Researcher: The target is 50S ribosomal protein L14 from Youngiibacter.

Target sequence: MEDNGMKGCLVVSRKGRDLGKYYIVFEDTDRYFVTLVDGNKHSFDNPKRKNKKHLFVAAGAEEWTIEGLRARDQECMVKIAKLIGLQAKEV

Starting minibinder: QSQAQIRENIARNPLYFFKEVGSELAAKYGEEFFEEIKGAKSGKEVKKILKKYAKPFEEVDKEFDELEAAQ

Structure prediction before any mutation:
Amino acid sequence: MEDNGMKGCLVVSRKGRDLGKYYIVFEDTDRYFVTLVDGNKHSFDNPKRKNKKHLFVAAGAEEWTIEGLRARDQECMVKIAKLIGLQAKEV
Amino acid sequence: QSQAQIRENIARNPLYFFKEVGSELAAKYGEEFFEEIKGAKSGKEVKKILKKYAKPFEEVDKEFDELEAAQ
């Protein structure tokens, strides 16, 4: 199997209308773009496409995240939503 | 991973990326951003700093794009 690229990484947007929002990288689609999920507005059915250069990596990928994303596991998406929600509440 | 670790990870991103640009502008903004994020004590402060540096980083992005276009 190929390496995962950015899949599973926690990232934050540094540019655009979503500046400051956190996501988990879902697919590392090509050298310029990824798709992103947050378990809320953007989940498996509606991932957000974003240029990699407009993201900063906030944390590396964890095994449970990579495996859950690969399987499109809804329980993984619930955990992602909780993680993103907690990160967004950090003041 | 702690919030302090998350902030440190974010702070290091421009240092790694802007090394490829190799300009005084990129080095200046990367070092300033690193120091400001290290001093941040909340996610609100991190977002404020990200907003502050959005335009400076666009200048670095343009410089990088020009380097790639030149060759």

Modeller: Every structure and outcome here is a computed prediction, and none is an experimental measurement.

Researcher: The first mutant is L to F at position 50, in the binder's third helix, where leucine rests against the target's V12 and F56. What happens?

Modeller: Predicted affinity decreases sharply, so the starting design stays. Phenylalanine keeps both partners and adds the target's S13, R14 and L19. The contacts don't explain the loss, though the ring may fit awkwardly in this design.

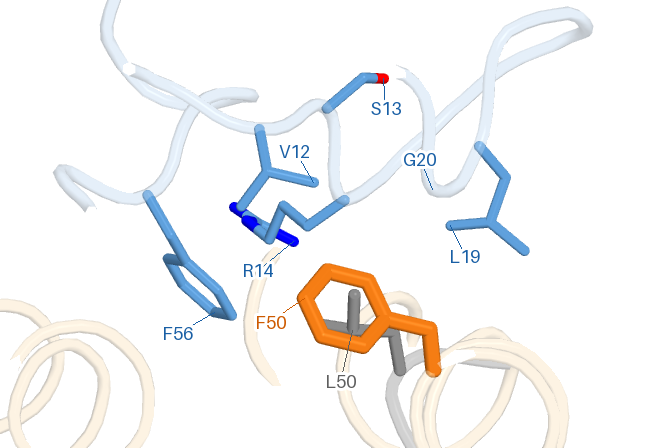
L to F at binder position 50, with the old side chain gray, the new one orange, and target residues including V12, R14, L19 and F56 blue. The close-ups each come from a single predicted structure, whose polar contacts are dashed; the discussion ignores those that don't recur across predictions.

Researcher: What about S to Q at position 42? This loop serine touches the target's V91 and hydrogen bonds to its backbone.

Modeller: That mutant is expected to be a much weaker binder. Glutamine finds no lasting partner, the pose shifts, and the binder's Q3 loses the target's Q87 and E90. The longer side chain probably cannot reproduce serine's close approach.

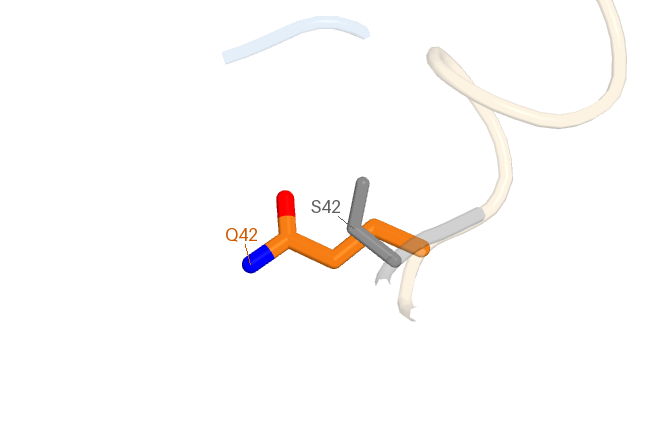
S to Q at position 42, with the old binder overlaid on the new pose and no target residue near enough to draw.

Researcher: Take P to A at position 14 with K to L at position 38. The proline, in the first helix, touches the target's F56; the lysine, in the second, has no stable target contact.

Modeller: Predicted affinity increases, making this the best design so far, and both changes carry forward. Alanine still meets F56, while leucine stays off the interface. Alanine may suit the helix better than proline, but neither change can be credited alone.

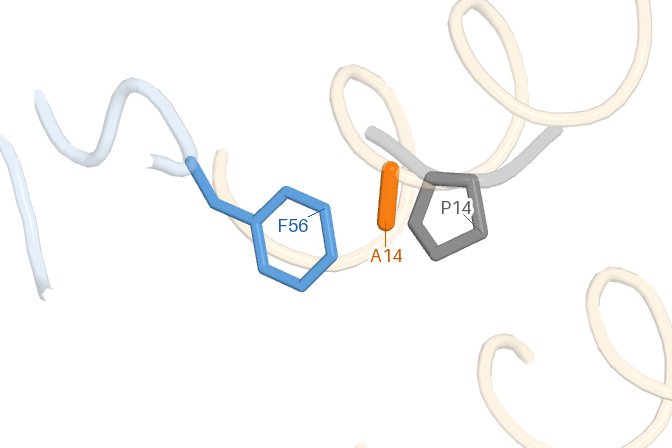
P to A at position 14, beside the target's F56.

Researcher: And Q to W at position 1, where the binder's terminal glutamine touches the target's A59?

Modeller: It is expected to be a weaker binder than the best design so far. Tryptophan reaches the target's hydrophobic L10, I24 and L83 instead. That looks like suitable chemistry, so the contacts leave the decrease unexplained.

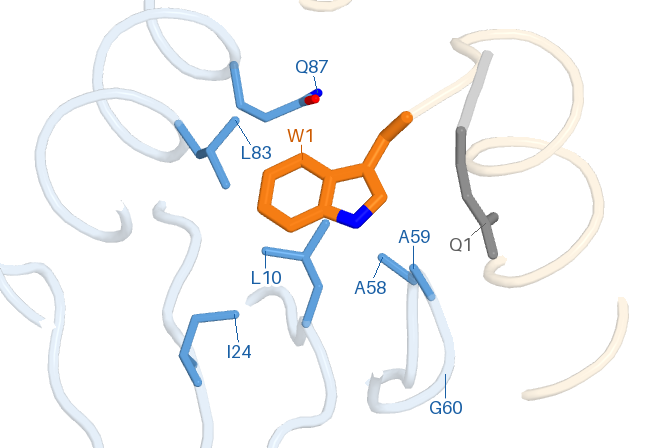
Q to W at position 1, with the target's L10, I24, A59 and L83.

Researcher: Suppose we combine I to N at position 6 and N to L at position 13, both in the first helix. The isoleucine grazes the target's L10, A58 and Q87, and the asparagine touches its V57 and hydrogen bonds to that backbone.

Modeller: Predicted affinity decreases greatly. The binder's N6 touches A58 and bonds to Q87, while its Q3 loses Q87. Leucine meets the target's F56 and V57 but cannot supply the side-chain hydrogen bond. That may contribute, though the two effects are entangled.

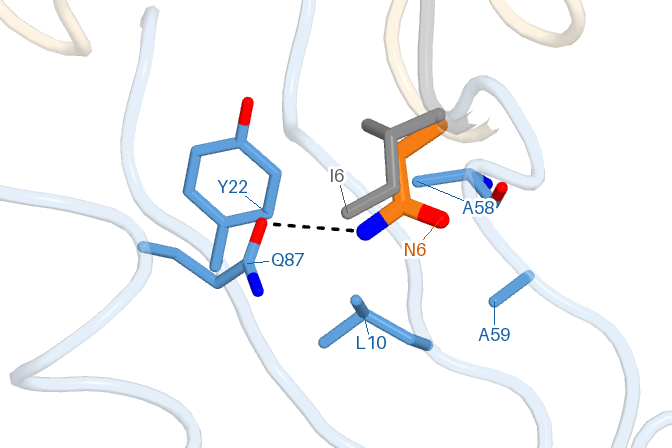
I to N at position 6, near the target's L10, A58 and Q87.

Researcher: How does F to Y at position 33 fare? This second-helix phenylalanine lies against the target's F56.

Modeller: A much weaker binder is expected. Tyrosine only brushes F56, and the binder's L50 loses the target's L19. The added hydroxyl may be hard to accommodate in this hydrophobic cluster.

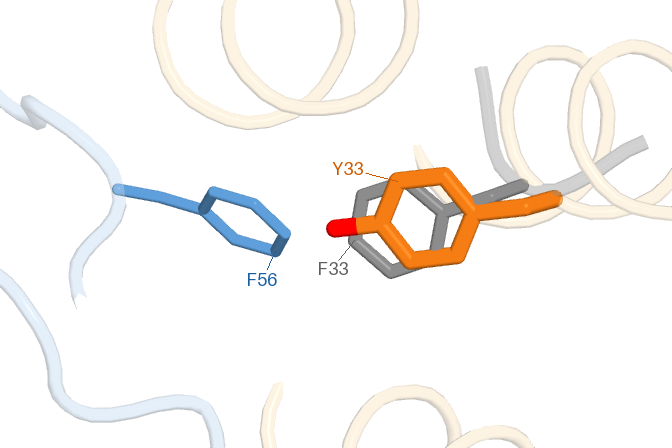
F to Y at position 33, with the target's F56.

Researcher: Consider N to M at position 13 alone, replacing the asparagine that bonds to the target's V57 backbone.

Modeller: Here predicted affinity decreases. Like leucine, methionine touches the target's F56 and V57 without that hydrogen bond. Hydrophobic contact seems a poor substitute for a polar partner at this strand's backbone.

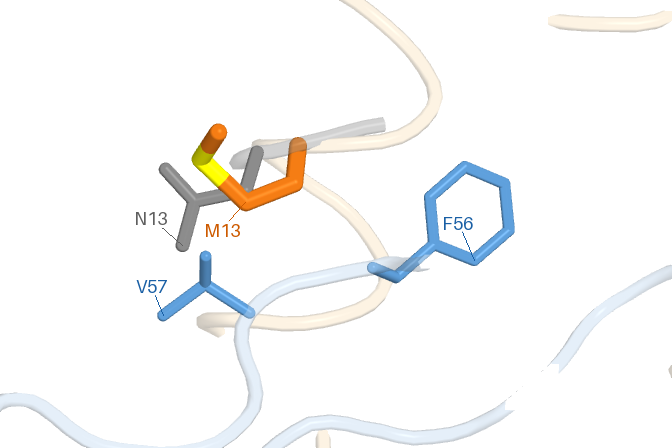
N to M at position 13, next to the target's F56 and V57.

Researcher: What of D to Q at position 61, in the third helix? The aspartate forms salt bridges with R14 and K15 in a target loop.

Modeller: This is expected to be a far weaker binder. Glutamine hydrogen bonds to R14 and touches the target's K53, while the binder's E58 takes up the salt bridges. That evidently fails to compensate, suggesting the negative charge is best placed at 61.

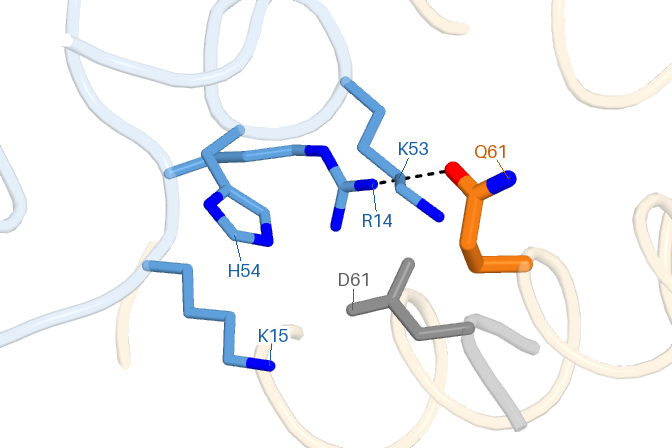
D to Q at position 61, among the target's R14, K15 and K53.

Researcher: Next is I to V at position 10. This first-helix isoleucine sits against the target's V12, F56 and A58.

Modeller: The mutant is expected to be a weaker binder. Valine keeps those partners, but contacts disappear elsewhere, including the bond from the binder's Q3 to the target's Q87. With one carbon fewer, it probably fills the hydrophobic patch less well.

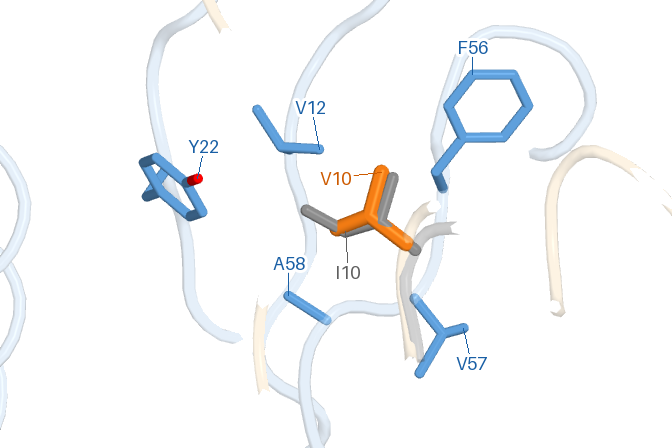
I to V at position 10, facing the target's V12, F56 and A58.

Researcher: What does A to Y at position 14 do, where alanine touches the target's F56?

Modeller: It brings a large decrease in predicted affinity. Tyrosine holds no consistent target contact, and the binder's Q3 lets go of the target's Q87. Proline and alanine both reach F56, so this spot seems to need something compact.

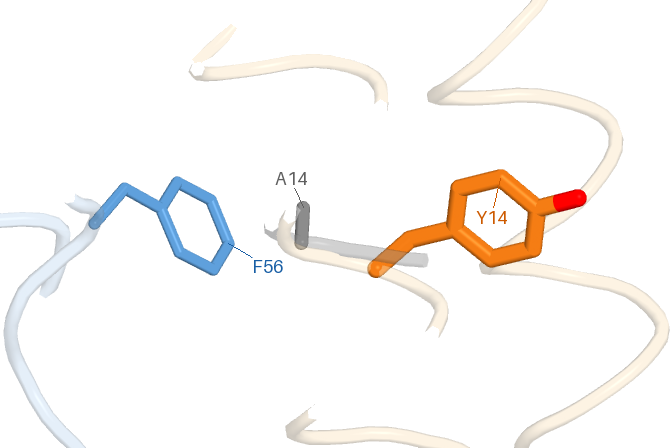
A to Y at position 14, shown with the target's F56.

Researcher: And L to Y at position 50? In the best design so far, that leucine contacts the target's R14, L19 and F56.

Modeller: Predicted affinity decreases steeply. Tyrosine touches the target's V12, L19 and G20, giving up R14 and F56. Its bulk and polar tip may steer it away from leucine's seat.

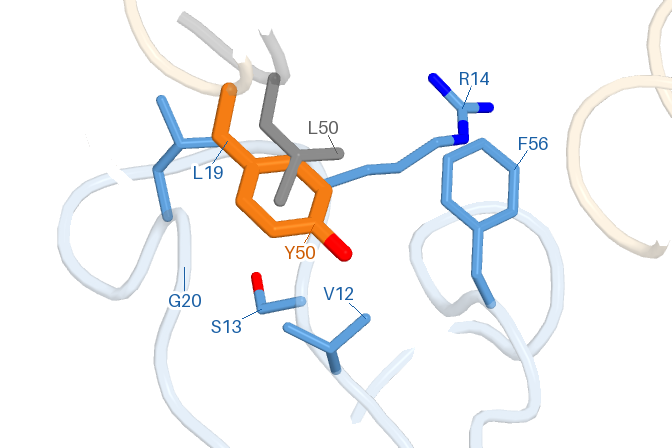
L to Y at position 50, with the target's V12, R14, L19, G20 and F56.

Researcher: How about N to S at position 13, again replacing the asparagine bonded to the target's V57 backbone?

Modeller: This one is expected to be a stronger binder and becomes the best design so far. Serine retains the hydrogen bond and touches both V57 and F56 on the target. Unlike leucine or methionine, it offers a small hydrogen bond donor, which may let the helix settle against the strand.

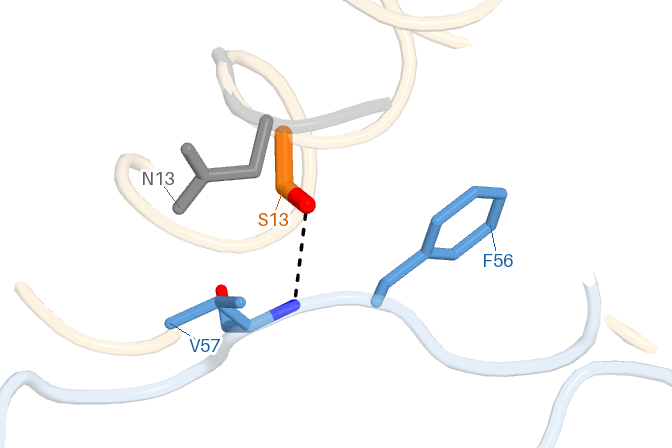
N to S at position 13, alongside the target's F56 and V57.

Researcher: What if L to F at position 50 is made in this newer design, where leucine meets the target's R14, L19 and F56?

Modeller: Predicted affinity is essentially unchanged, and leucine stays. Phenylalanine adds the target's V12, S13 and G20, while the binder's K51 loses L19. The same change is heavily penalized in the starting design, so tolerance for the ring apparently depends on the surrounding binder residues.

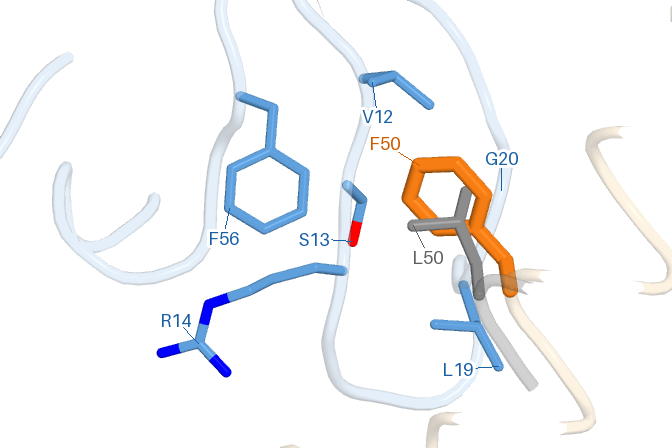
L to F at position 50, surrounded by the target's V12, S13, R14, L19, G20 and F56.

Researcher: Take F to I at position 64, in the third helix, where phenylalanine leans on the target's K53.

Modeller: Predicted affinity increases, and this becomes the best design so far. Isoleucine only skims K53, but the binder's F17 now reaches that lysine and its F18 reaches the target's F56. The benefit may be indirect, with the smaller side chain making room for those first-helix rings.

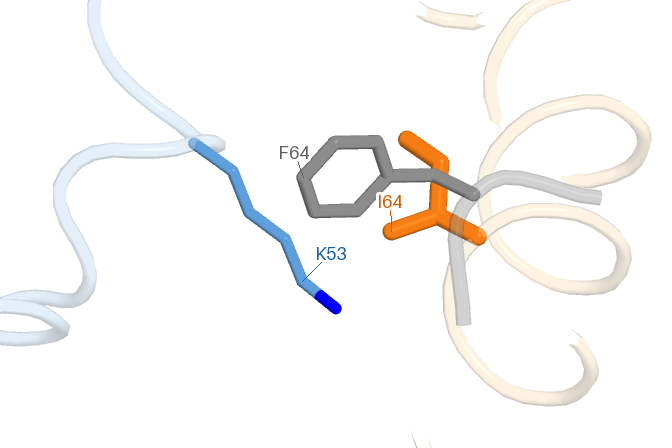
F to I at position 64, near the target's K53.

Researcher: What about D to N at position 65, whose aspartate forms a salt bridge with the target's K53?

Modeller: It is expected to bind about as well, so aspartate remains. Asparagine hydrogen bonds to K53, suggesting that a polar group of the same length can stand in for the charge.

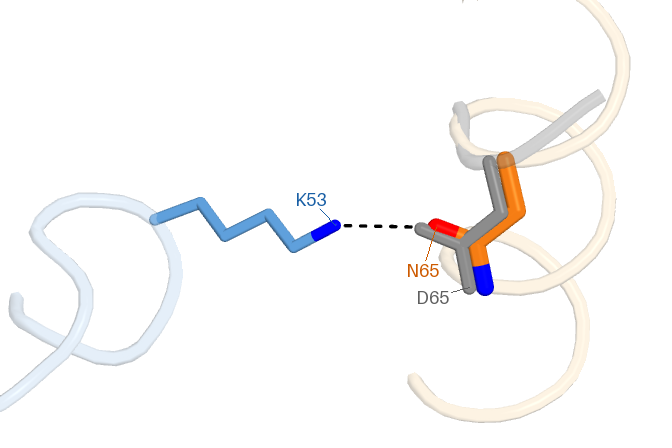
D to N at position 65, with the target's K53.

Researcher: Now pair F to W at position 33 with D to E at position 65. The phenylalanine touches the target's F56, and the aspartate pairs with its K53.

Modeller: Together they cause a large decrease in predicted affinity. Tryptophan still touches F56, but the binder's F18 loses F56 and its L50 loses the target's L19. Glutamate makes no persistent target contact. Crowding at 33, excess length at 65, or both could be responsible.

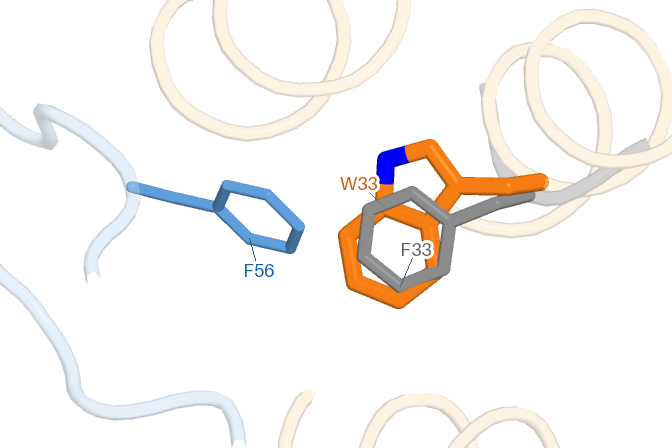
F to W at position 33, against the target's F56.

Researcher: And Q to K at position 3 with F to D at position 57? The first-helix glutamine bonds to the target's Q87 and touches E90; the third-helix phenylalanine lies against its R14 and F56.

Modeller: A far weaker binder is expected, and the change is not kept. The predicted arrangement is too uncertain to assign new contacts. Replacing a ring with a charge beside the target's F56 is plausibly costly, but the lysine may also contribute.

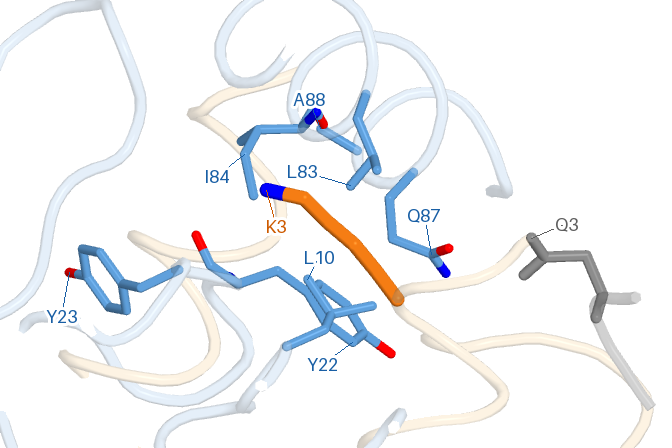
Q to K at position 3, with the mutant overlaid on the earlier design's pose near the target's L83, I84 and Q87.

Researcher: Which design comes out best overall?

Modeller: The one carrying N to S at position 13, P to A at position 14, K to L at position 38 and F to I at position 64. It is expected to be a much stronger binder than the starting design, and its interface is predicted with confidence.

Final sequence: QSQAQIRENIARSALYFFKEVGSELAAKYGEEFFEEILGAKSGKEVKKILKKYAKPFEEVDKEIDELEAAQ

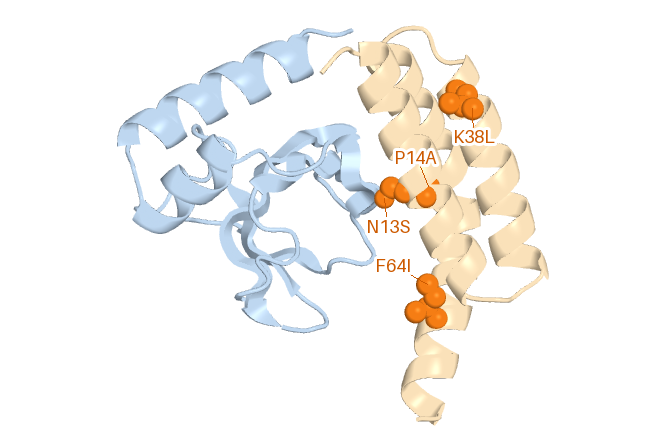
The whole final complex, with the target pale blue, the binder pale orange, and side chains that differ from the start as orange spheres.

Researcher: What does this target want from a binder?

Modeller: The predictions favor a fitted hydrophobic cluster around the target's F56, made by the binder's I10, A14, F18, F33, L50 and F57. They prefer isoleucine to valine at 10, a compact residue at 14, and phenylalanine at 33. Leucine is the dependable choice at 50, and isoleucine beats phenylalanine at 64.

Around that cluster, they favor a small hydrogen bond donor at 13 for the target's V57 backbone, and aspartate at 61 for its R14 and K15. Aspartate or asparagine at 65 serves the target's K53. The binder's Q3, N9 and S42 hold the target's Q87, A58 and V91, respectively.

The predictions argue against tyrosine at 14, 33 or 50, tryptophan at 1, glutamine at 42 or 61, and long hydrophobic side chains at 13. Extra contacts alone are no guide to higher predicted affinity.